Side chain replacements in an antibody against a HIT domain protein

An arginine sits between a phenylalanine and a methionine on a helix of our target, a HIT domain-containing protein from Chloroflexota. Arginine offers a binder both a charged tip for polar partners and a long stem to lie against.

Target sequence: MFEHLNSILPVNRLYETSLLLAFYHPKPVYPIHILIVPKKAIRDLARLADQPDLYRSELMEDVLRCVREMVFRMNLEKLGYRLIVNGGSYQEVGELHFHLVSGEHSPK

Starting antibody Fv: VH: QITLKESGPTLVKPTQTLTLTCTVSGFSLTDYQVNWIRQPPGKALEWLGVILAPGLTHYNAAFMSRLTITKDNSKNQVVLTMNNMDPVDTATYYCAREGVGKVAFYGEYWGQGTLVTVSS VL: DIQMTQSPSSLSASVGDRVTITCKASQDISDKLAWYQQKPGKAPKLLIYDASSRATGVPDRFSGSGYGTDFTFTISSLQPEDIATYFCQQSYNIFETFGQGTKLEIK

Here is the predicted structure of the unmutated complex.
Amino acid sequence: MFEHLNSILPVNRLYETSLLLAFYHPKPVYPIHILIVPKKAIRDLARLADQPDLYRSELMEDVLRCVREMVFRMNLEKLGYRLIVNGGSYQEVGELHFHLVSGEHSPK
Amino acid sequence: QITLKESGPTLVKPTQTLTLTCTVSGFSLTDYQVNWIRQPPGKALEWLGVILAPGLTHYNAAFMSRLTITKDNSKNQVVLTMNNMDPVDTATYYCAREGVGKVAFYGEYWGQGTLVTVSS
Amino acid sequence: DIQMTQSPSSLSASVGDRVTITCKASQDISDKLAWYQQKPGKAPKLLIYDASSRATGVPDRFSGSGYGTDFTFTISSLQPEDIATYFCQQSYNIFETFGQGTKLEIK
């Protein structure tokens, strides 16, 4: 589902590196809901551990820098924030992605 | 073609409430944030606040007691409301949208501005 | 609050001159600094973002440098159309702050 985001979704790209893209969730369930998506299609978090060491370390560094920048640029420290990665039965989309969220969860 | 245009009264009396509307075109307010910035005559720009794409707002602490920013995504309108206007609030008021990718969070698109004079 | 201190407040130079304007942040803002040009009666125009990168369509004579707290904006060869006020802006956090501006005049 995410594997073609770079080419087809007209999204505001809040943060972008050669390895990842961040944008607002199109159907948010939090007041702030950002998707952080690797450009490489990786099934889940456990499969990230099977990636080459350099790729894995660079991707996770990019995730951390993305989170830091969003936290500062959106003042999320005052609201509080969570970085969520869903695995197993909690994973609704079969590609690895992270949620940076702030505020109360609102059911759809 | 991305545009922003400020509209509203050009003259308000002290203590009155200012309401300005930024009408946008060429992009969706569900995807992009909009800032309000003002510039008193001959002085520096002052950031007033922002409404993020999801609707969360942040305000300059100096103005937050009397400033409200709202939007209507379906009407392509962002509205600035500032209570208890004073002659020192005389300024040109701008709305601005940030760029994308590398220029996200920088003011790439600005409205033409509207001068609001606060006097008796 | 992050304060931006810009110098000089005004500057007069001849066509062809190299012009330098500085901006100092009250805290480390990394490279998150922009330079804008504002001509009389017009909205600001973004020239430089991330301290040193030119925005689309901005001529080569405009450049920027710096990291942390000390930033420099340069016009390598001043042109008549460069008469404007120039100011810096931090984008390190959402609470944008601007330098007070430098008014550039041509002799």

All structures and binding outcomes here are computed predictions, and none comes from an experiment. Residues are numbered sequentially along each chain, with heavy and light marking the antibody's. Each mutant is made from the running best and compared with it.

What happens with light p.Phe95Leu, in CDR-L3?

Prediction: The mutant is inferior to the starting design by the score. Leucine keeps the position hydrophobic but gives up the aromatic ring. Neither design can be placed reliably on the target, so contacts cannot explain the difference.

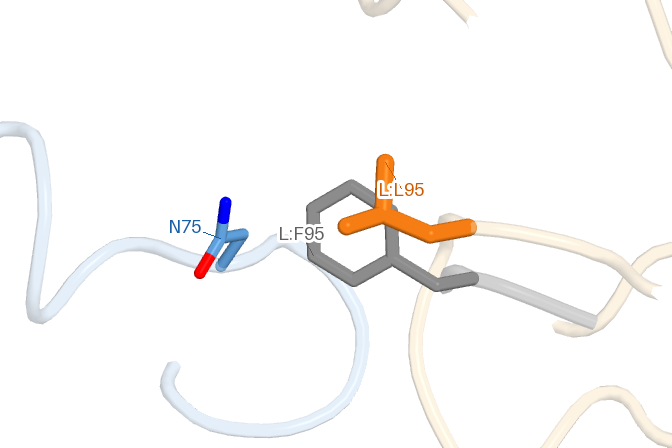
Light p.Phe95Leu near target Asn75, with the old side chain in gray, the new one in orange and the target in blue. Only one of the repeated predictions is pictured each time, with dashes for its possible hydrogen bonds; the text counts only contacts that most of the models share.

How does heavy p.Gly99Ala fare in CDR-H3?

Prediction: By the score, it is inferior. Alanine adds a methyl group and narrows the backbone's choice of angles, which may not suit this loop. With no dependable pose before or after, that remains a guess.

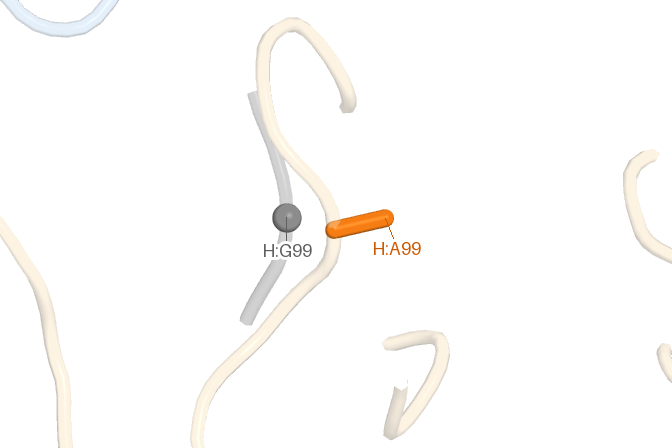
Heavy p.Gly99Ala, with no target residue close enough to draw.

What does light p.Lys32Asn do in CDR-L1?

Prediction: This replacement is inferior by the score, so the starting design stays. A long, positive side chain becomes a short, neutral amide. Charge or reach may matter, but both complexes are too uncertain to show a partner.

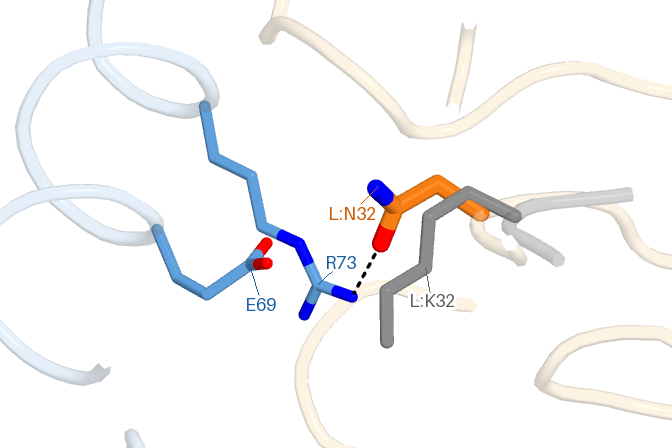
Light p.Lys32Asn with target Glu69 and Arg73.

What comes of light p.Ile94Val, in CDR-L3?

Prediction: It is superior by the score and becomes the running best. The antibody now has a credible pose, in which light Val94 lies against target Arg73 and makes a backbone-to-backbone hydrogen bond with target Phe72. Valine keeps isoleucine's branch near the backbone but is one carbon smaller, which may let the two main chains approach closely enough to pair.

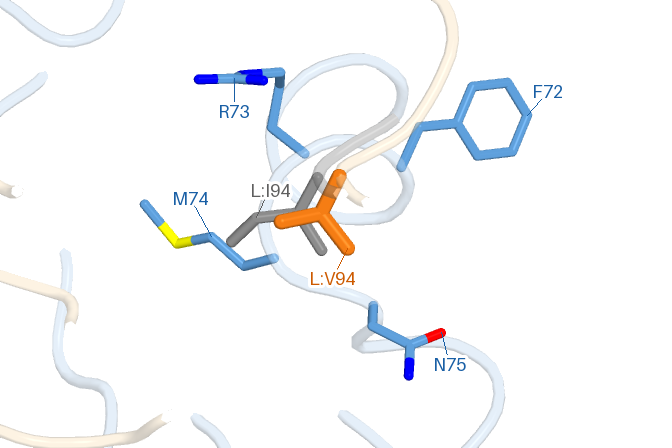
Light p.Ile94Val beside target Phe72, Arg73, Met74 and Asn75.

Where does heavy p.Phe105Gln, in CDR-H3, leave the design?

Prediction: Far inferior by the score. In the running best, the phenylalanine rests on Met70 and Arg73 of the target helix. With glutamine, the pose becomes uncertain. A flexible, polar amide is probably a poor substitute for a broad ring against methionine and the stem of arginine.

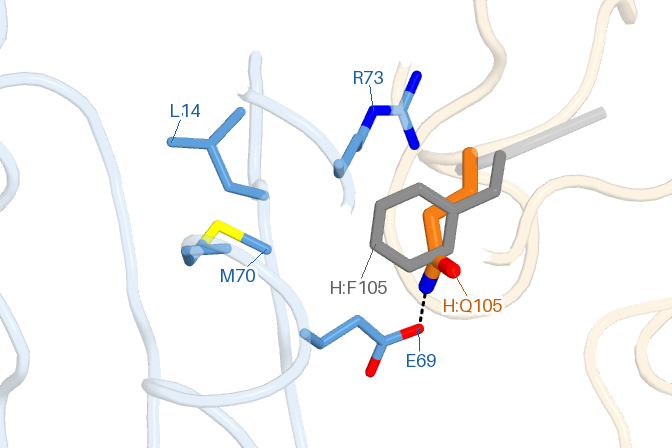
Heavy p.Phe105Gln among target Leu14, Glu69, Met70 and Arg73.

What is the effect of heavy p.Tyr32Glu, in CDR-H1?

Prediction: The mutant is far inferior by the score. The tyrosine leans on Asn12 in a target loop, whereas the glutamate version has no reliable placement. Losing the ring's flat surface may be the cause, along with adding a charge that is costly to remove from water.

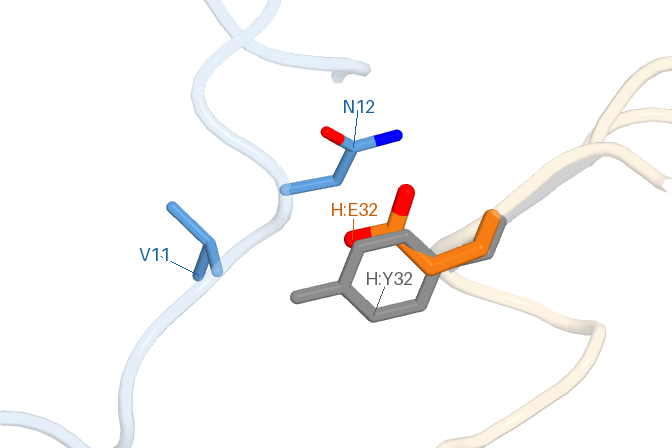
Heavy p.Tyr32Glu laid onto the earlier design's pose, with target Val11 and Asn12.

How about heavy p.Gly55Asp, in CDR-H2?

Prediction: By the score, it is inferior by a wide margin. The glycine has no consistent target partner, so no lost contact explains why the mutant's pose is uncertain. Perhaps the loop needs glycine's backbone freedom, or has no room here for a charged side chain.

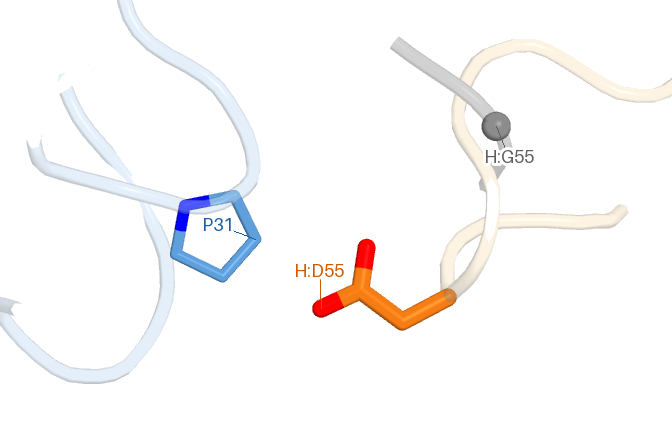
Heavy p.Gly55Asp overlaid on the earlier design's pose, near target Pro31.

What follows from heavy p.Phe105Asp, back in CDR-H3?

Prediction: This mutant is far inferior by the score. The ring that covered target Met70 and Arg73 is gone, and no convincing complex emerges. An acid might seem a natural partner for arginine, but aspartate and glutamine together suggest that this position needs nonpolar bulk.

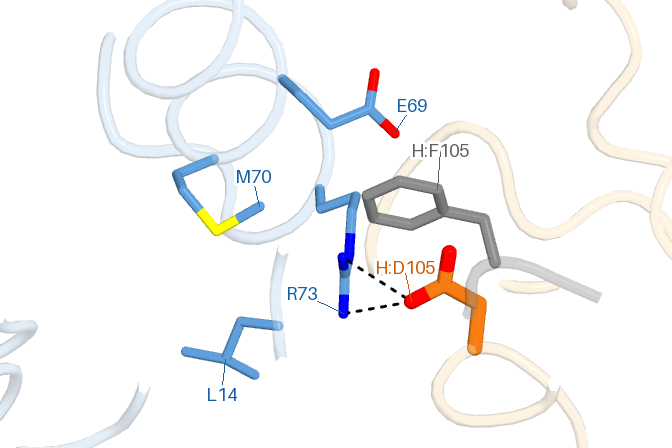
Heavy p.Phe105Asp with target Leu14, Glu69, Met70 and Arg73.

How does the design respond to light p.Tyr92Ser, in CDR-L3?

Prediction: It comes out far inferior by the score. Tyrosine reaches Arg68 and Phe72 on the target helix, while the serine mutant cannot be positioned with confidence. Both residues carry a hydroxyl, so what is missed is probably the ring and its reach.

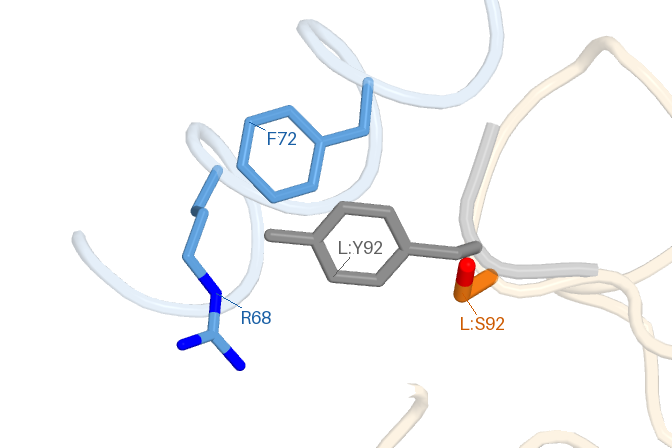
Light p.Tyr92Ser beside target Arg68 and Phe72.

What happens with heavy p.Gln33Trp, in CDR-H1?

Prediction: The replacement is far inferior by the score. Glutamine only grazes Tyr24 on a target strand. Tryptophan could in principle offer that ring more surface, yet it leaves the pose unresolved. Its rigid double ring may simply be too large for the space.

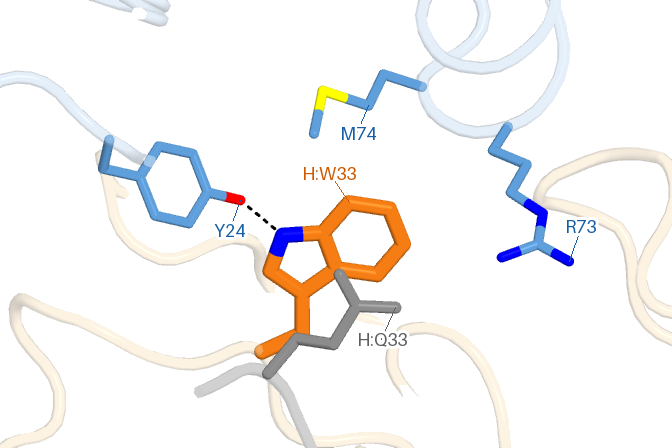
Heavy p.Gln33Trp with target Tyr24, Arg73 and Met74.

What does heavy p.Leu56Val do in CDR-H2?

Prediction: By the score, this mutant is superior, and heavy Val56 joins light Val94 in the running best. Leucine and valine both sit against Ile32 on a target strand, so the contacts do not explain the gain. The shorter, less mobile valine may hold the same hydrophobic pairing with less strain.

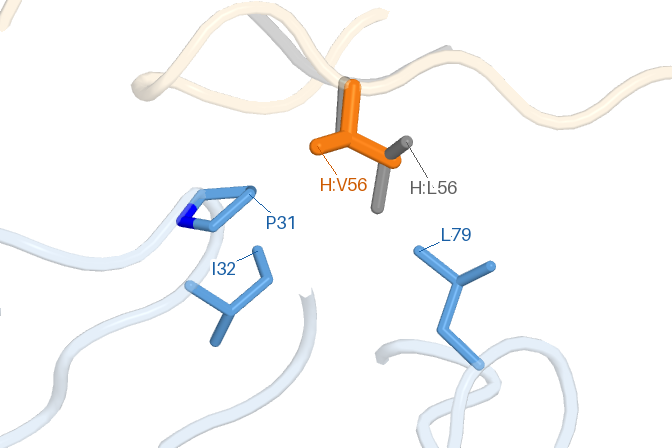
Heavy p.Leu56Val near target Pro31, Ile32 and Leu79.

How does heavy p.Gly101Leu fare in CDR-H3?

Prediction: It is inferior by the score. Glycine's backbone hydrogen bonds to the backbone of target Arg13, whereas leucine merely brushes target Arg13 and Leu14. The effects spread: heavy Asp31 loses its contact with target Val11, heavy Tyr32 loses its hydrogen bond to that residue's backbone, and heavy Leu52 parts from target Met74. Heavy Val56 does pick up target Pro31. The added bulk seems to nudge the heavy chain away from a close backbone fit.

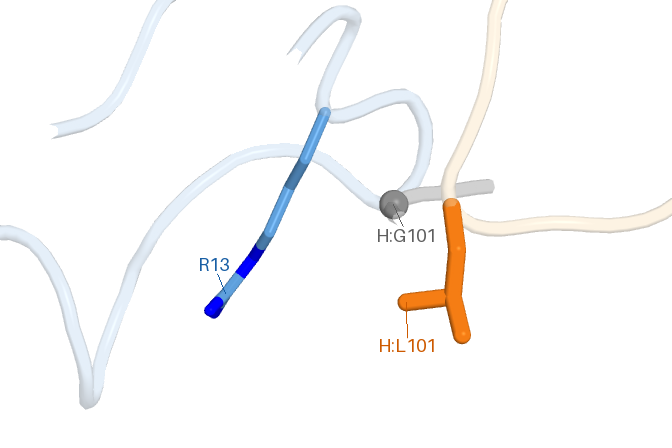
Heavy p.Gly101Leu beside target Arg13.

What comes of heavy p.Ala53Met, in CDR-H2?

Prediction: The result is far inferior by the score. Alanine sets its methyl group against target Tyr24, and with methionine there is no trustworthy pose. Both are nonpolar, which points to size as the likely problem.

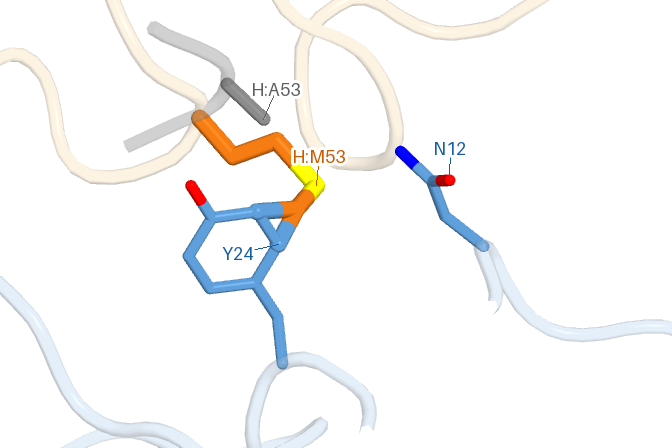
Heavy p.Ala53Met with target Asn12 and Tyr24.

What is the effect of light p.Val94Leu, in CDR-L3?

Prediction: By the score, leucine is far inferior. Valine supplies the backbone hydrogen bond to target Phe72 and the contact with target Arg73. Leucine, like the original isoleucine, leaves the complex ill defined. Both are one carbon larger than valine, suggesting a tight limit on space.

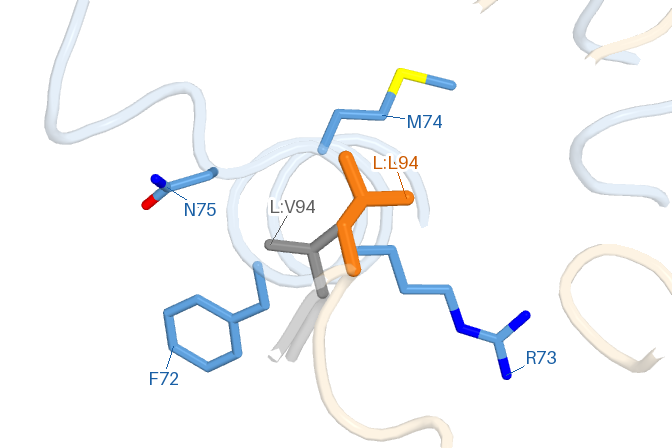
Light p.Val94Leu beside target Phe72, Arg73, Met74 and Asn75.

Where does light p.Lys32Asp, in CDR-L1, leave the design?

Prediction: Far inferior by the score. In the running best, the lysine forms a salt bridge with target Glu69. Aspartate would face that acid with another negative charge, and repulsion may be why the mutant finds no clear pose. A missing bridge could also account for the earlier asparagine result.

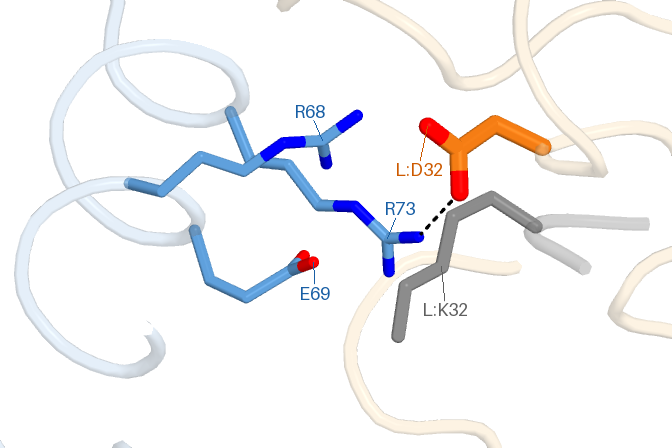
Light p.Lys32Asp with target Arg68, Glu69 and Arg73.

And light p.Lys32Pro, at the same position?

Prediction: It too is far inferior by the score. Proline cannot form the salt bridge to target Glu69, it restricts the backbone, and the placement is again uncertain. Asparagine, aspartate and proline all lack lysine's long, positive side chain, which is the simplest shared explanation.

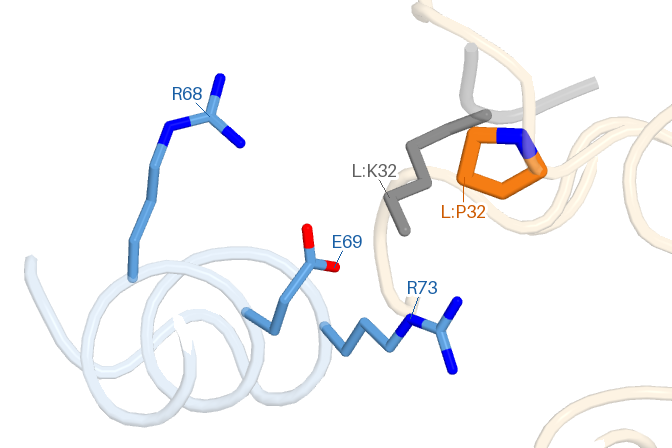
Light p.Lys32Pro near target Arg68, Glu69 and Arg73.

What happens with heavy p.Val100Ser, in CDR-H3?

Prediction: The mutant is far superior by the score and becomes the running best. Valine only skims target Val11, Asn12 and Arg13, while serine hydrogen bonds to the backbone of that arginine. Elsewhere, heavy Gln33 now lies against target Tyr24 and hydrogen bonds to it, and heavy Phe105 gains target Leu14. A small hydroxyl side chain suits a loop's exposed backbone, and it plausibly lets the surrounding CDRs settle closer.

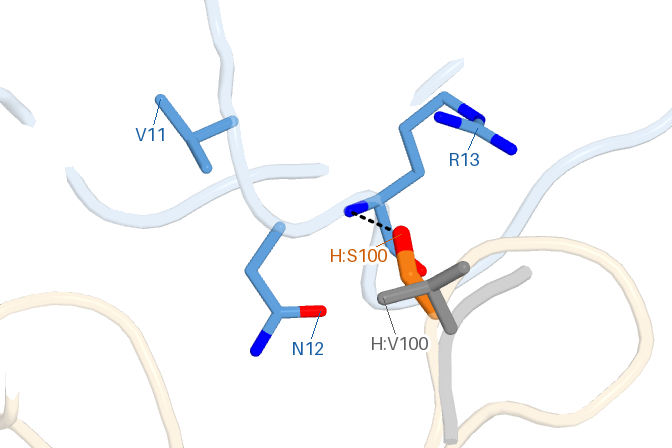
Heavy p.Val100Ser beside target Val11, Asn12 and Arg13.

How does light p.Tyr92His fare in CDR-L3?

Prediction: The two are about level by the score, and the running best keeps tyrosine. Either side chain rests against target Phe72. Set beside the serine result, this suggests that a flat ring matters more here than which ring it is.

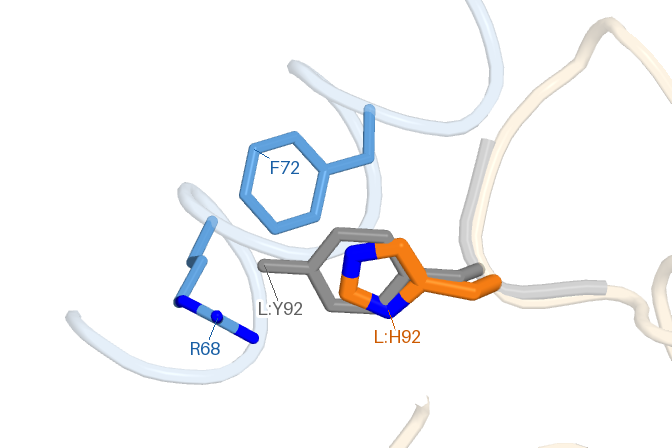
Light p.Tyr92His with target Arg68 and Phe72.

The overall best design carries light p.Ile94Val + heavy p.Leu56Val + heavy p.Val100Ser. It is far superior to the start by the score, and its interface is predicted with confidence.

Final sequence: VH: QITLKESGPTLVKPTQTLTLTCTVSGFSLTDYQVNWIRQPPGKALEWLGVILAPGVTHYNAAFMSRLTITKDNSKNQVVLTMNNMDPVDTATYYCAREGSGKVAFYGEYWGQGTLVTVSS VL: DIQMTQSPSSLSASVGDRVTITCKASQDISDKLAWYQQKPGKAPKLLIYDASSRATGVPDRFSGSGYGTDFTFTISSLQPEDIATYFCQQSYNVFETFGQGTKLEIK

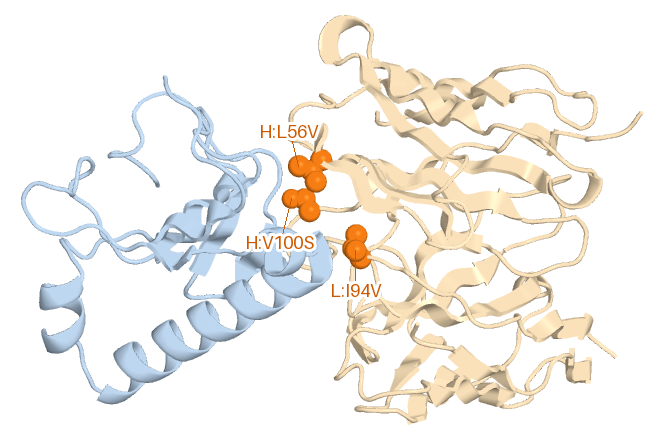
The whole final complex, with the target in pale blue, the binder in pale orange and the side chains that differ from the start as orange spheres.

The predictions favor a binder that surrounds target Arg73, the arginine on the helix. In the final model, heavy Glu98 and light Glu96 form salt bridges with it, while light Ser91 and the backbones of light Asn93 and heavy Phe105 add hydrogen bonds. No mutant tests those two acids, so their importance is inferred from the structure. Along the same helix, the favored choices are a large hydrophobic ring at heavy 105, a ring at light 92 for target Phe72, a compact valine at light 94, and lysine at light 32 for target Glu69.

Away from the helix, the predictions mostly favor small residues that allow a close approach. Heavy Ser100 and Gly101 meet the backbone of target Arg13, with heavy Tyr32 covering the neighboring Val11 and Asn12. Heavy Ala53 and Gln33 suit target Tyr24, heavy Val56 suits target Ile32, and glycine is preferred to aspartate at heavy 55. The things to avoid are extra bulk at these snug positions, polar side chains without rings in place of the contacting aromatics, and loss of the positive charge facing target Glu69.